# Nanobody variants against a plasmid maintenance system antidote protein

The target, a plasmid maintenance system antidote protein from Pseudomonadota: MESFALNLKSRTKELGISQADVARRAGLSERRYSNYVTGRREPDLATLVRIAVVLQTTPDKLLSLGTDDPDSEPLAQQRIRAAISVLSAEDLERVAIMVEALADKRHTSPE

The starting nanobody, numbered sequentially along its chain: QVQLVESGGGLVQAGGSLRLSCAASGRTLLLIVIGWFRQAPGKEREIVGAILLQLDIIYYADSVRGRVTISRDYAQNTVYLQMNSLKPEDTAVYYCAATEIFIEPEEFKEEEVDYWGQGTQVTVSS

Predicted complex (target, then binder):
Amino acid sequence: MESFALNLKSRTKELGISQADVARRAGLSERRYSNYVTGRREPDLATLVRIAVVLQTTPDKLLSLGTDDPDSEPLAQQRIRAAISVLSAEDLERVAIMVEALADKRHTSPE
Amino acid sequence: QVQLVESGGGLVQAGGSLRLSCAASGRTLLLIVIGWFRQAPGKEREIVGAILLQLDIIYYADSVRGRVTISRDYAQNTVYLQMNSLKPEDTAVYYCAATEIFIEPEEFKEEEVDYWGQGTQVTVSS
């Protein structure tokens, strides 16, 4: 679990706390926690939840769940988010109308 | 540091209801479990219930199960203890307590507490 080990290191750095502090707060020995950080071992589900809580995140974020991208958001959604970030307020309204129309078509109800 | 301040205590008739508040301030981001303890005159302090904040996992002691509800307001860093069907034996000083260590709420004990509130008196008259 290379992505998991990298996510542990990254999140610990973001919070500005030590790996020893994370281990202590999660009720783990420093040796057990080091095995997760180096990728030598994988935690069971209960331990994963404890680590996620201490790191103020979620198991899915630590596991990079989603598409095959480190960003767990689907590629299409990423592209849409990027595109809308540069649109004017007028164009955003037009996009909102189009998206709502598309969503309405998924319902079989007649207009 | 974290500061915990309880409020909402007072005198109430048996069968009545009361809502206690625990307002947390300071470095609250690291708090993992917040709970309520109480101490009746001449008795040892005992847990009433606790919540694991991020997961909303809640424990209630058997003596109060079915009569209390723990909830919280994320925006104000406040945890509430709603007590219903109060009995004279519920008369006690109620304390808010918190820890930065992961512990399952049903295992939250005095020795695990990092921060205590000052306490608020609840008196239930017959």

All structures and verdicts here come from computation, not from measurement.

## L30E and L55W

Q: The binder's Leu30 (CDR1) grazes target Arg25 and Gln56, and its Leu55 (CDR2) rests on target Val53. Might L30E with L55W make a weaker binder?

A: Yes, it is predicted to be weaker, with no reliable placement on the target. The added charge or tryptophan's bulk could be responsible.

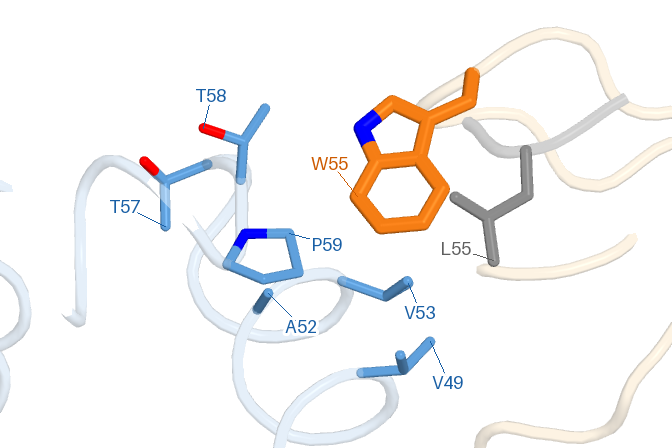
L55W near target Val49, Ala52 and Val53, with the old side chain gray, the new one orange and target residues blue. Each close-up shows one of several predicted models, with close polar atoms joined by dashes; the text goes by what most predictions agree on, which may be fewer bonds.

## Q54N and F102P

Q: Gln54 (CDR2) contacts target Val53 and hydrogen-bonds to the backbone of target Thr57. Phe102 (CDR3) lies against target Arg50 and Val53 and forms a backbone-to-backbone hydrogen bond with target Arg25. Do these swaps improve binding, or are they a liability?

A: They are a predicted liability, and the binding pose becomes uncertain. Asparagine may fall short, while proline lacks both an aromatic ring and a backbone NH.

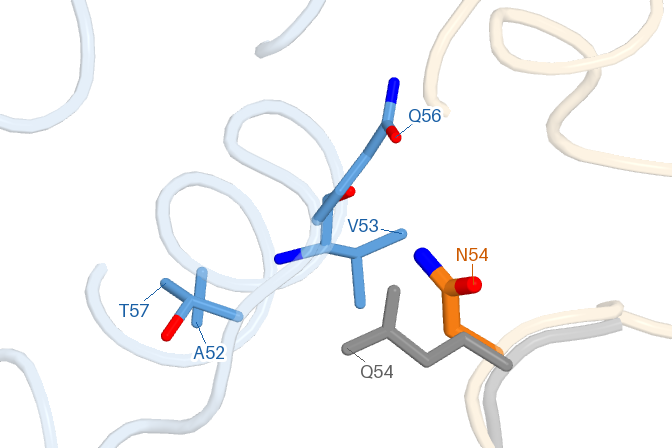
Q54N near target Val53 and Thr57, overlaid on the earlier pose.

## I101T and F102L

Q: Ile101 (CDR3) brushes target Arg24 and Arg25, while Phe102 covers target Arg50 and Val53. Do I101T and F102L strengthen binding?

A: No, predicted binding weakens, and no clear pose emerges. Leucine may not replace the ring's broad face, though threonine could share the blame.

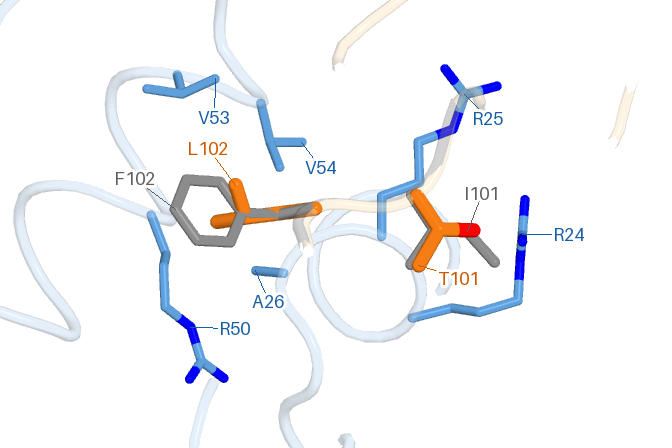
F102L and I101T near target Arg25, Arg50 and Val53, overlaid on the earlier pose.

## I32V and L52Y

Q: Ile32 (CDR1) sits on the helical target residues Val53 and Val54, and Leu52 (CDR2) just reaches that Val53. Would this pair weaken the binder?

A: Yes, in the model, which cannot place it confidently. Valine may leave a gap, or tyrosine may crowd the site.

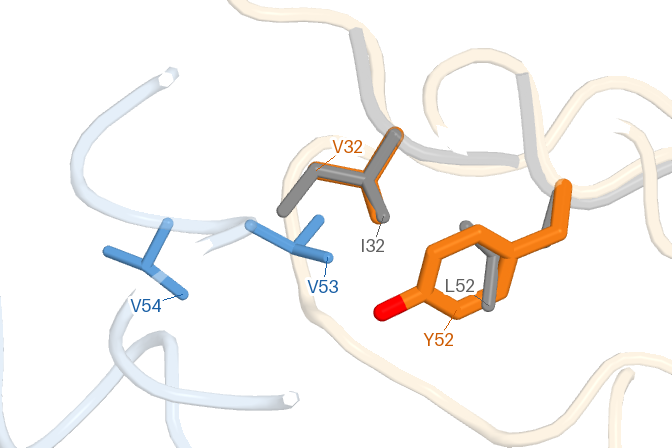
I32V and L52Y beside target Val53 and Val54, overlaid on the earlier pose.

## L29S, L30I, I32L and F102I

Q: Leu29 (CDR1) leans on target Gln56 and hydrogen-bonds to it through its own backbone. Leu30 grazes target Arg25 and Gln56, while Ile32 and Phe102 share target Val53. Do these swaps help or hurt?

A: They are predicted to hurt, leaving no dependable pose. Three stay hydrophobic, which suggests that shape may matter too.

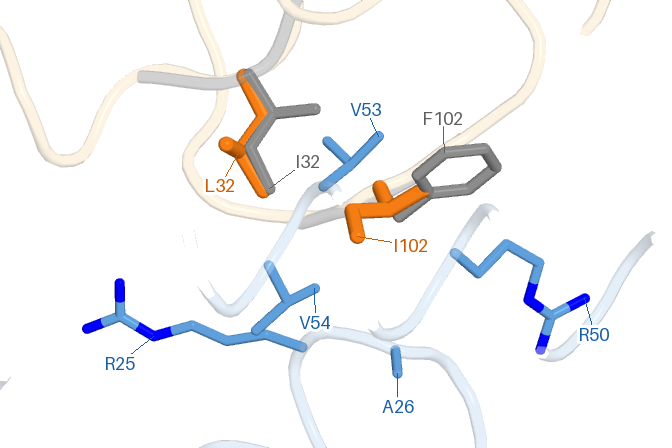
F102I and I32L near target Arg50, Val53 and Val54, overlaid on the earlier pose.

## Q54R, L55I and I101H

Q: Gln54 and Leu55 both touch target Val53, and Ile101 skims target Arg24 and Arg25. Does this variant bind more strongly?

A: No, computed binding is weaker and its placement unclear. A long, charged arginine may suit the valine patch poorly, but no swap is isolated.

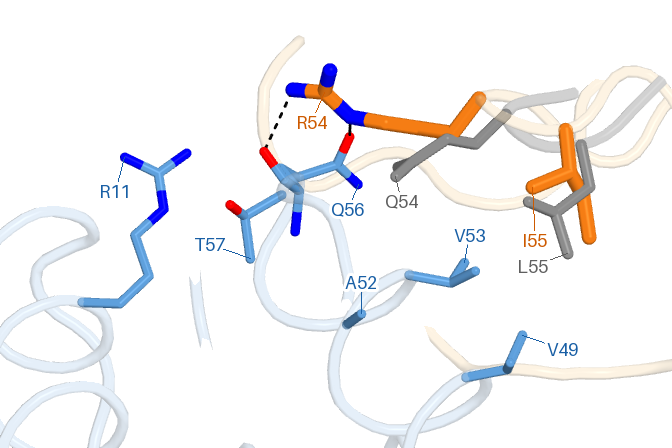
Q54R and L55I near target Val53, Gln56 and Thr57.

## L30F and I57R

Q: Leu30 only grazes target Arg25 and Gln56, and Ile57 (CDR2) has no lasting target contact. Could L30F with I57R make a weaker binder?

A: Not weaker; it is predicted to be stronger, and becomes the running best. Phe30 settles against target Leu15, Ile17 and Arg25, while Arg57 makes no steady contact. The larger ring probably reaches nonpolar surface that leucine misses, although the swaps are not tested separately.

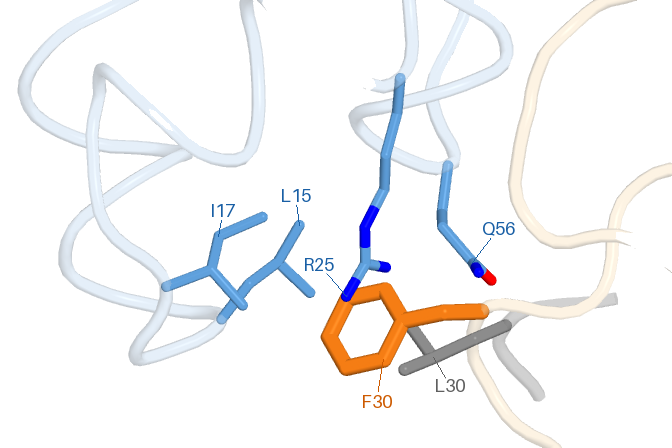
L30F beside target Leu15, Ile17 and Arg25.

## F30Y, Q54T and L55F

Q: Phe30 lies on target Leu15, Ile17 and Arg25. Gln54 now contacts target Val53 and Gln56, and Leu55 touches the same valine. Are these swaps a gain or a liability?

A: They are a large predicted liability, with no trustworthy pose. Tyrosine's hydroxyl may sit badly among nonpolar residues, or the reshaped CDR2 may fit poorly.

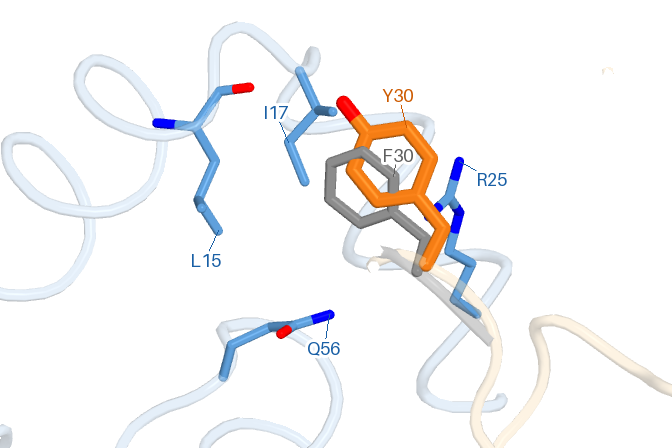
F30Y near target Leu15, Ile17 and Arg25, overlaid on the earlier pose.

## L29Y, F30Y, L52F and E100Q

Q: Leu29 holds target Gln56, Phe30 covers target Leu15 and Ile17, and Leu52 brushes target Val53. Glu100 (CDR3) presses against target Arg25 and forms a salt bridge with it. Do these swaps strengthen binding?

A: No, modelled binding is far weaker, and the pose is unresolved. Neutral glutamine cannot form that salt bridge, and the aromatic swaps may add crowding.

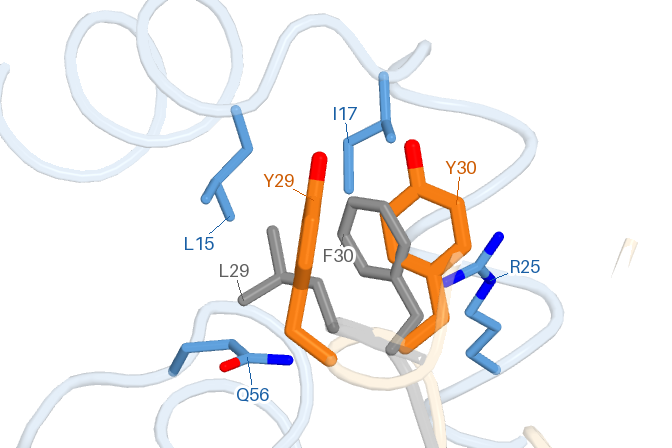
F30Y and L29Y near target Leu15, Ile17 and Gln56, overlaid on the earlier pose.

## F30T, I32F, L55N and E100D

Q: Phe30 contacts target Leu15 and Ile17, Ile32 and Leu55 meet target Val53, and Glu100 pairs with target Arg25. Might this variant be weaker?

A: Yes, much weaker by prediction, with no convincing placement. Threonine and asparagine give up nonpolar surface, phenylalanine adds bulk, and aspartate shortens the acid's reach; any could contribute.

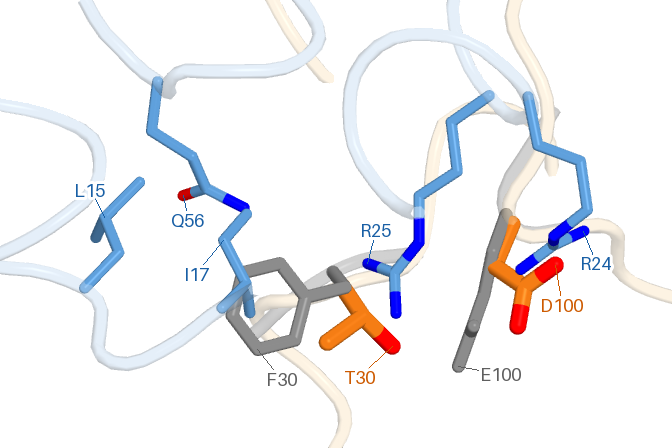
F30T and E100D near target Leu15, Ile17 and Arg25, overlaid on the earlier pose.

## F30L, I32F and E100G

Q: Phe30 and Glu100 both contact target Arg25, and Ile32 covers target Val53 and Val54. Do these swaps improve binding or set it back?

A: They are predicted to set it far back, leaving the pose in doubt. Leucine makes only slight contact in the starting design, glycine removes the salt bridge, and a ring may overfill position 32.

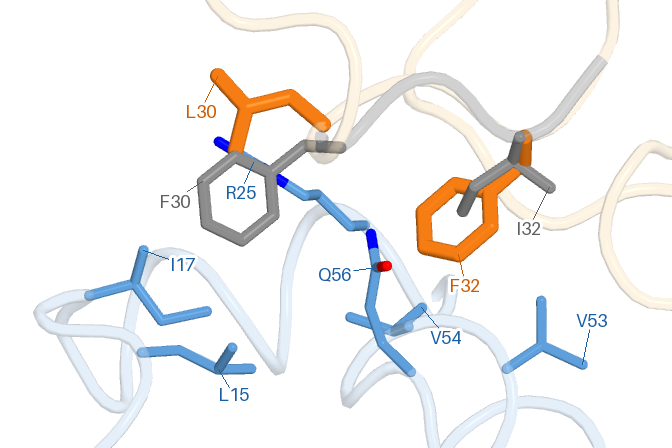
I32F and F30L near target Leu15, Ile17, Val53 and Val54, overlaid on the earlier pose.

## L29V, F30V and I101G

Q: Leu29 rests on target Gln56, Phe30 on target Leu15 and Ile17, and Ile101 now on target Arg25. Does this trio strengthen binding?

A: No, expected binding falls sharply, and no firm pose is found. Every side chain shrinks, probably costing packing, and glycine may loosen CDR3.

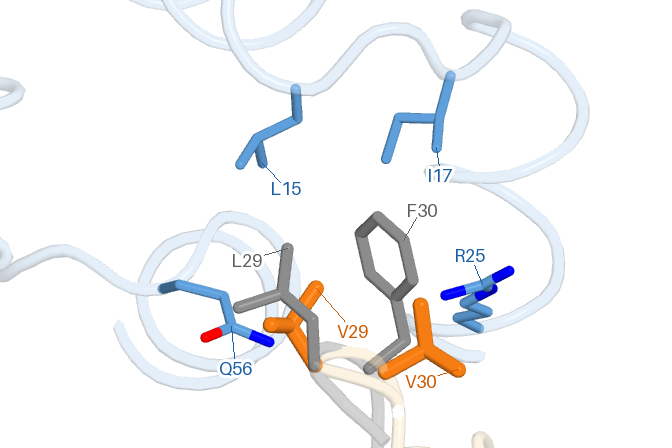
F30V and L29V near target Leu15, Ile17 and Gln56, overlaid on the earlier pose.

## F30Q and E100W

Q: Phe30 covers target Leu15, Ile17 and Arg25, and Glu100 pairs with that arginine. Would F30Q with E100W weaken the binder?

A: Yes, it is predicted to be weaker. Gln30 merely brushes target Arg25 and Gln56, and Leu29 loses its backbone bond to the latter. Trp100 lies against target Arg24 and Arg25, which apparently cannot make up for the lost salt bridge and the other lost contacts.

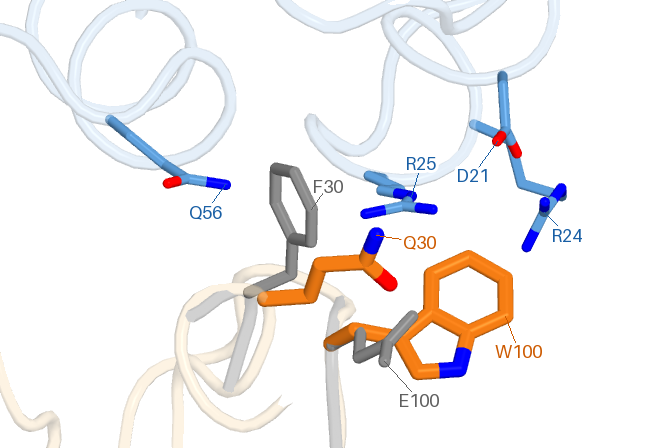
F30Q and E100W near target Arg24, Arg25 and Gln56, with the old binder overlaid on the new pose.

## F30Y, I32M, Q54L and L55I

Q: Phe30 sits on target Leu15 and Ile17, while Ile32, Gln54 and Leu55 gather around target Val53. Are these swaps an asset or a liability?

A: They are a large computed liability, without a reliable pose. Every variant carrying Tyr30 fares badly, but each also alters residues near target Val53, so the cause stays open.

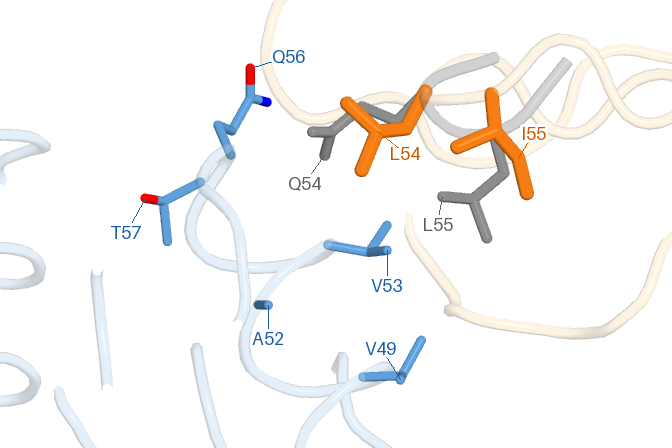
Q54L and L55I near target Val53, Gln56 and Thr57, overlaid on the earlier pose.

## L29S, F102Y, E107D and E110P

Q: Leu29 touches and hydrogen-bonds to target Gln56, and Phe102 contacts target Arg25, Arg50 and Val53. Glu107 and Glu110 (CDR3) make no steady contact. Do these swaps strengthen binding?

A: Yes, predicted binding strengthens, and this becomes the running best. Ser29 gives up packing but keeps the backbone bond, Tyr102 preserves the old contacts, and Asp107 and Pro110 form no lasting ones. The contacts do not explain the gain, though proline might stiffen the loop. L29S also appears in an earlier, weaker variant, so its partners there seem the likelier problem.

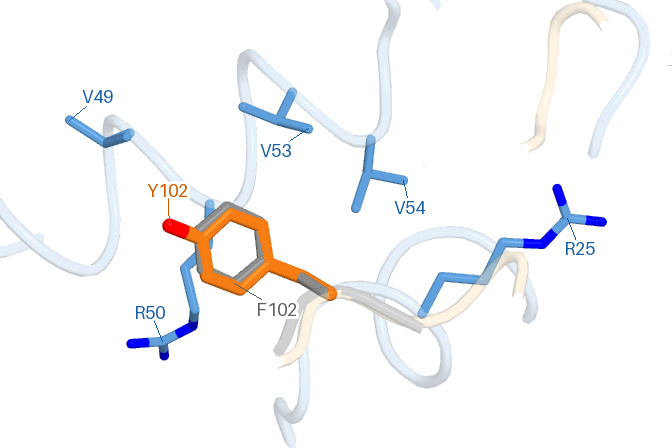
F102Y beside target Arg25, Arg50 and Val53.

## L31I, I34V and D114E

Q: Leu31 and Ile34 (CDR1) and Asp114 (CDR3) all lack steady target contacts. Might swapping them make a weaker binder?

A: Not weaker; the model finds it stronger, and all three swaps enter the running best. Glu114 forms a salt bridge with target Arg24, plausibly because its extra methylene brings the charge within reach. Ile31 and Val34 still make no lasting contact, but could help indirectly.

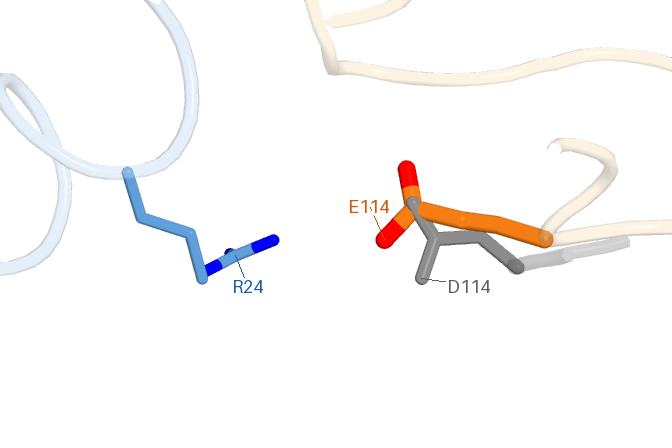
D114E beside target Arg24.

## S29E, I101T and I103V

Q: Ser29 bonds to target Gln56 through its backbone, Ile101 rests on target Arg25, and Ile103 (CDR3) has no steady contact. Do these swaps help or hurt?

A: They are predicted to hurt, so the running best stands. Glu29 keeps the bond, Thr101 still meets target Arg25, and Val103 gains nothing, so the contacts leave the drop unexplained.

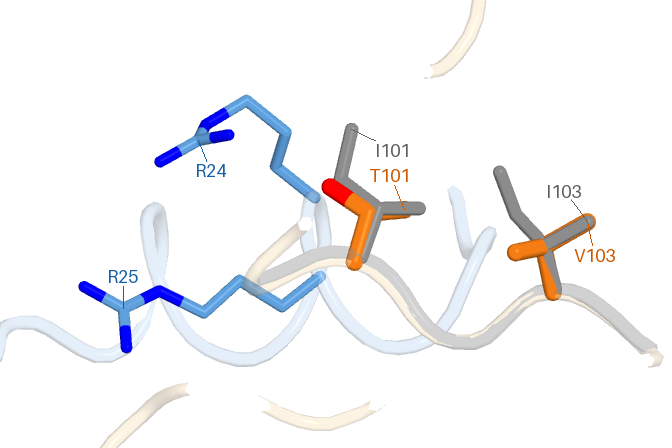
I101T and I103V near target Arg24 and Arg25.

## The final design

The best design overall carries L29S, L30F, L31I, I34V, I57R, F102Y, E107D, E110P and D114E. It is predicted to bind far better than the start, with moderate confidence in its interface.

Final sequence: QVQLVESGGGLVQAGGSLRLSCAASGRTSFIIVVGWFRQAPGKEREIVGAILLQLDRIYYADSVRGRVTISRDYAQNTVYLQMNSLKPEDTAVYYCAATEIYIEPEDFKPEEVEYWGQGTQVTVSS

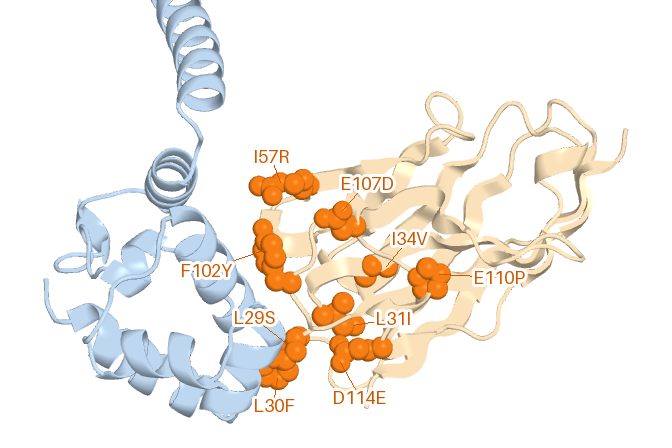
The final complex, with the target pale blue, the binder pale orange and side chains that differ from the start as orange spheres.

## What this target wants

The predictions favor covering two nonpolar patches. Binder Phe30 covers target Leu15 and Ile17. Binder Ile32, Leu55 and an aromatic ring at 102 surround target Val53, joined by Gln54, which also bonds to the backbone of target Thr57.

They also favor glutamates at binder positions 100 and 114, pairing with target Arg25 and Arg24 respectively, and Ile101 against that Arg25. Backbone hydrogen bonds link binder position 29 to target Gln56 and position 102 to target Arg25; a small serine suffices at 29.

The predictions disfavor smaller or more polar replacements for Phe30, nonaromatic residues at 102, shortening or neutralizing Glu100, and reshaping positions 32, 54 and 55. Because every swap comes with others, these preferences remain inferences.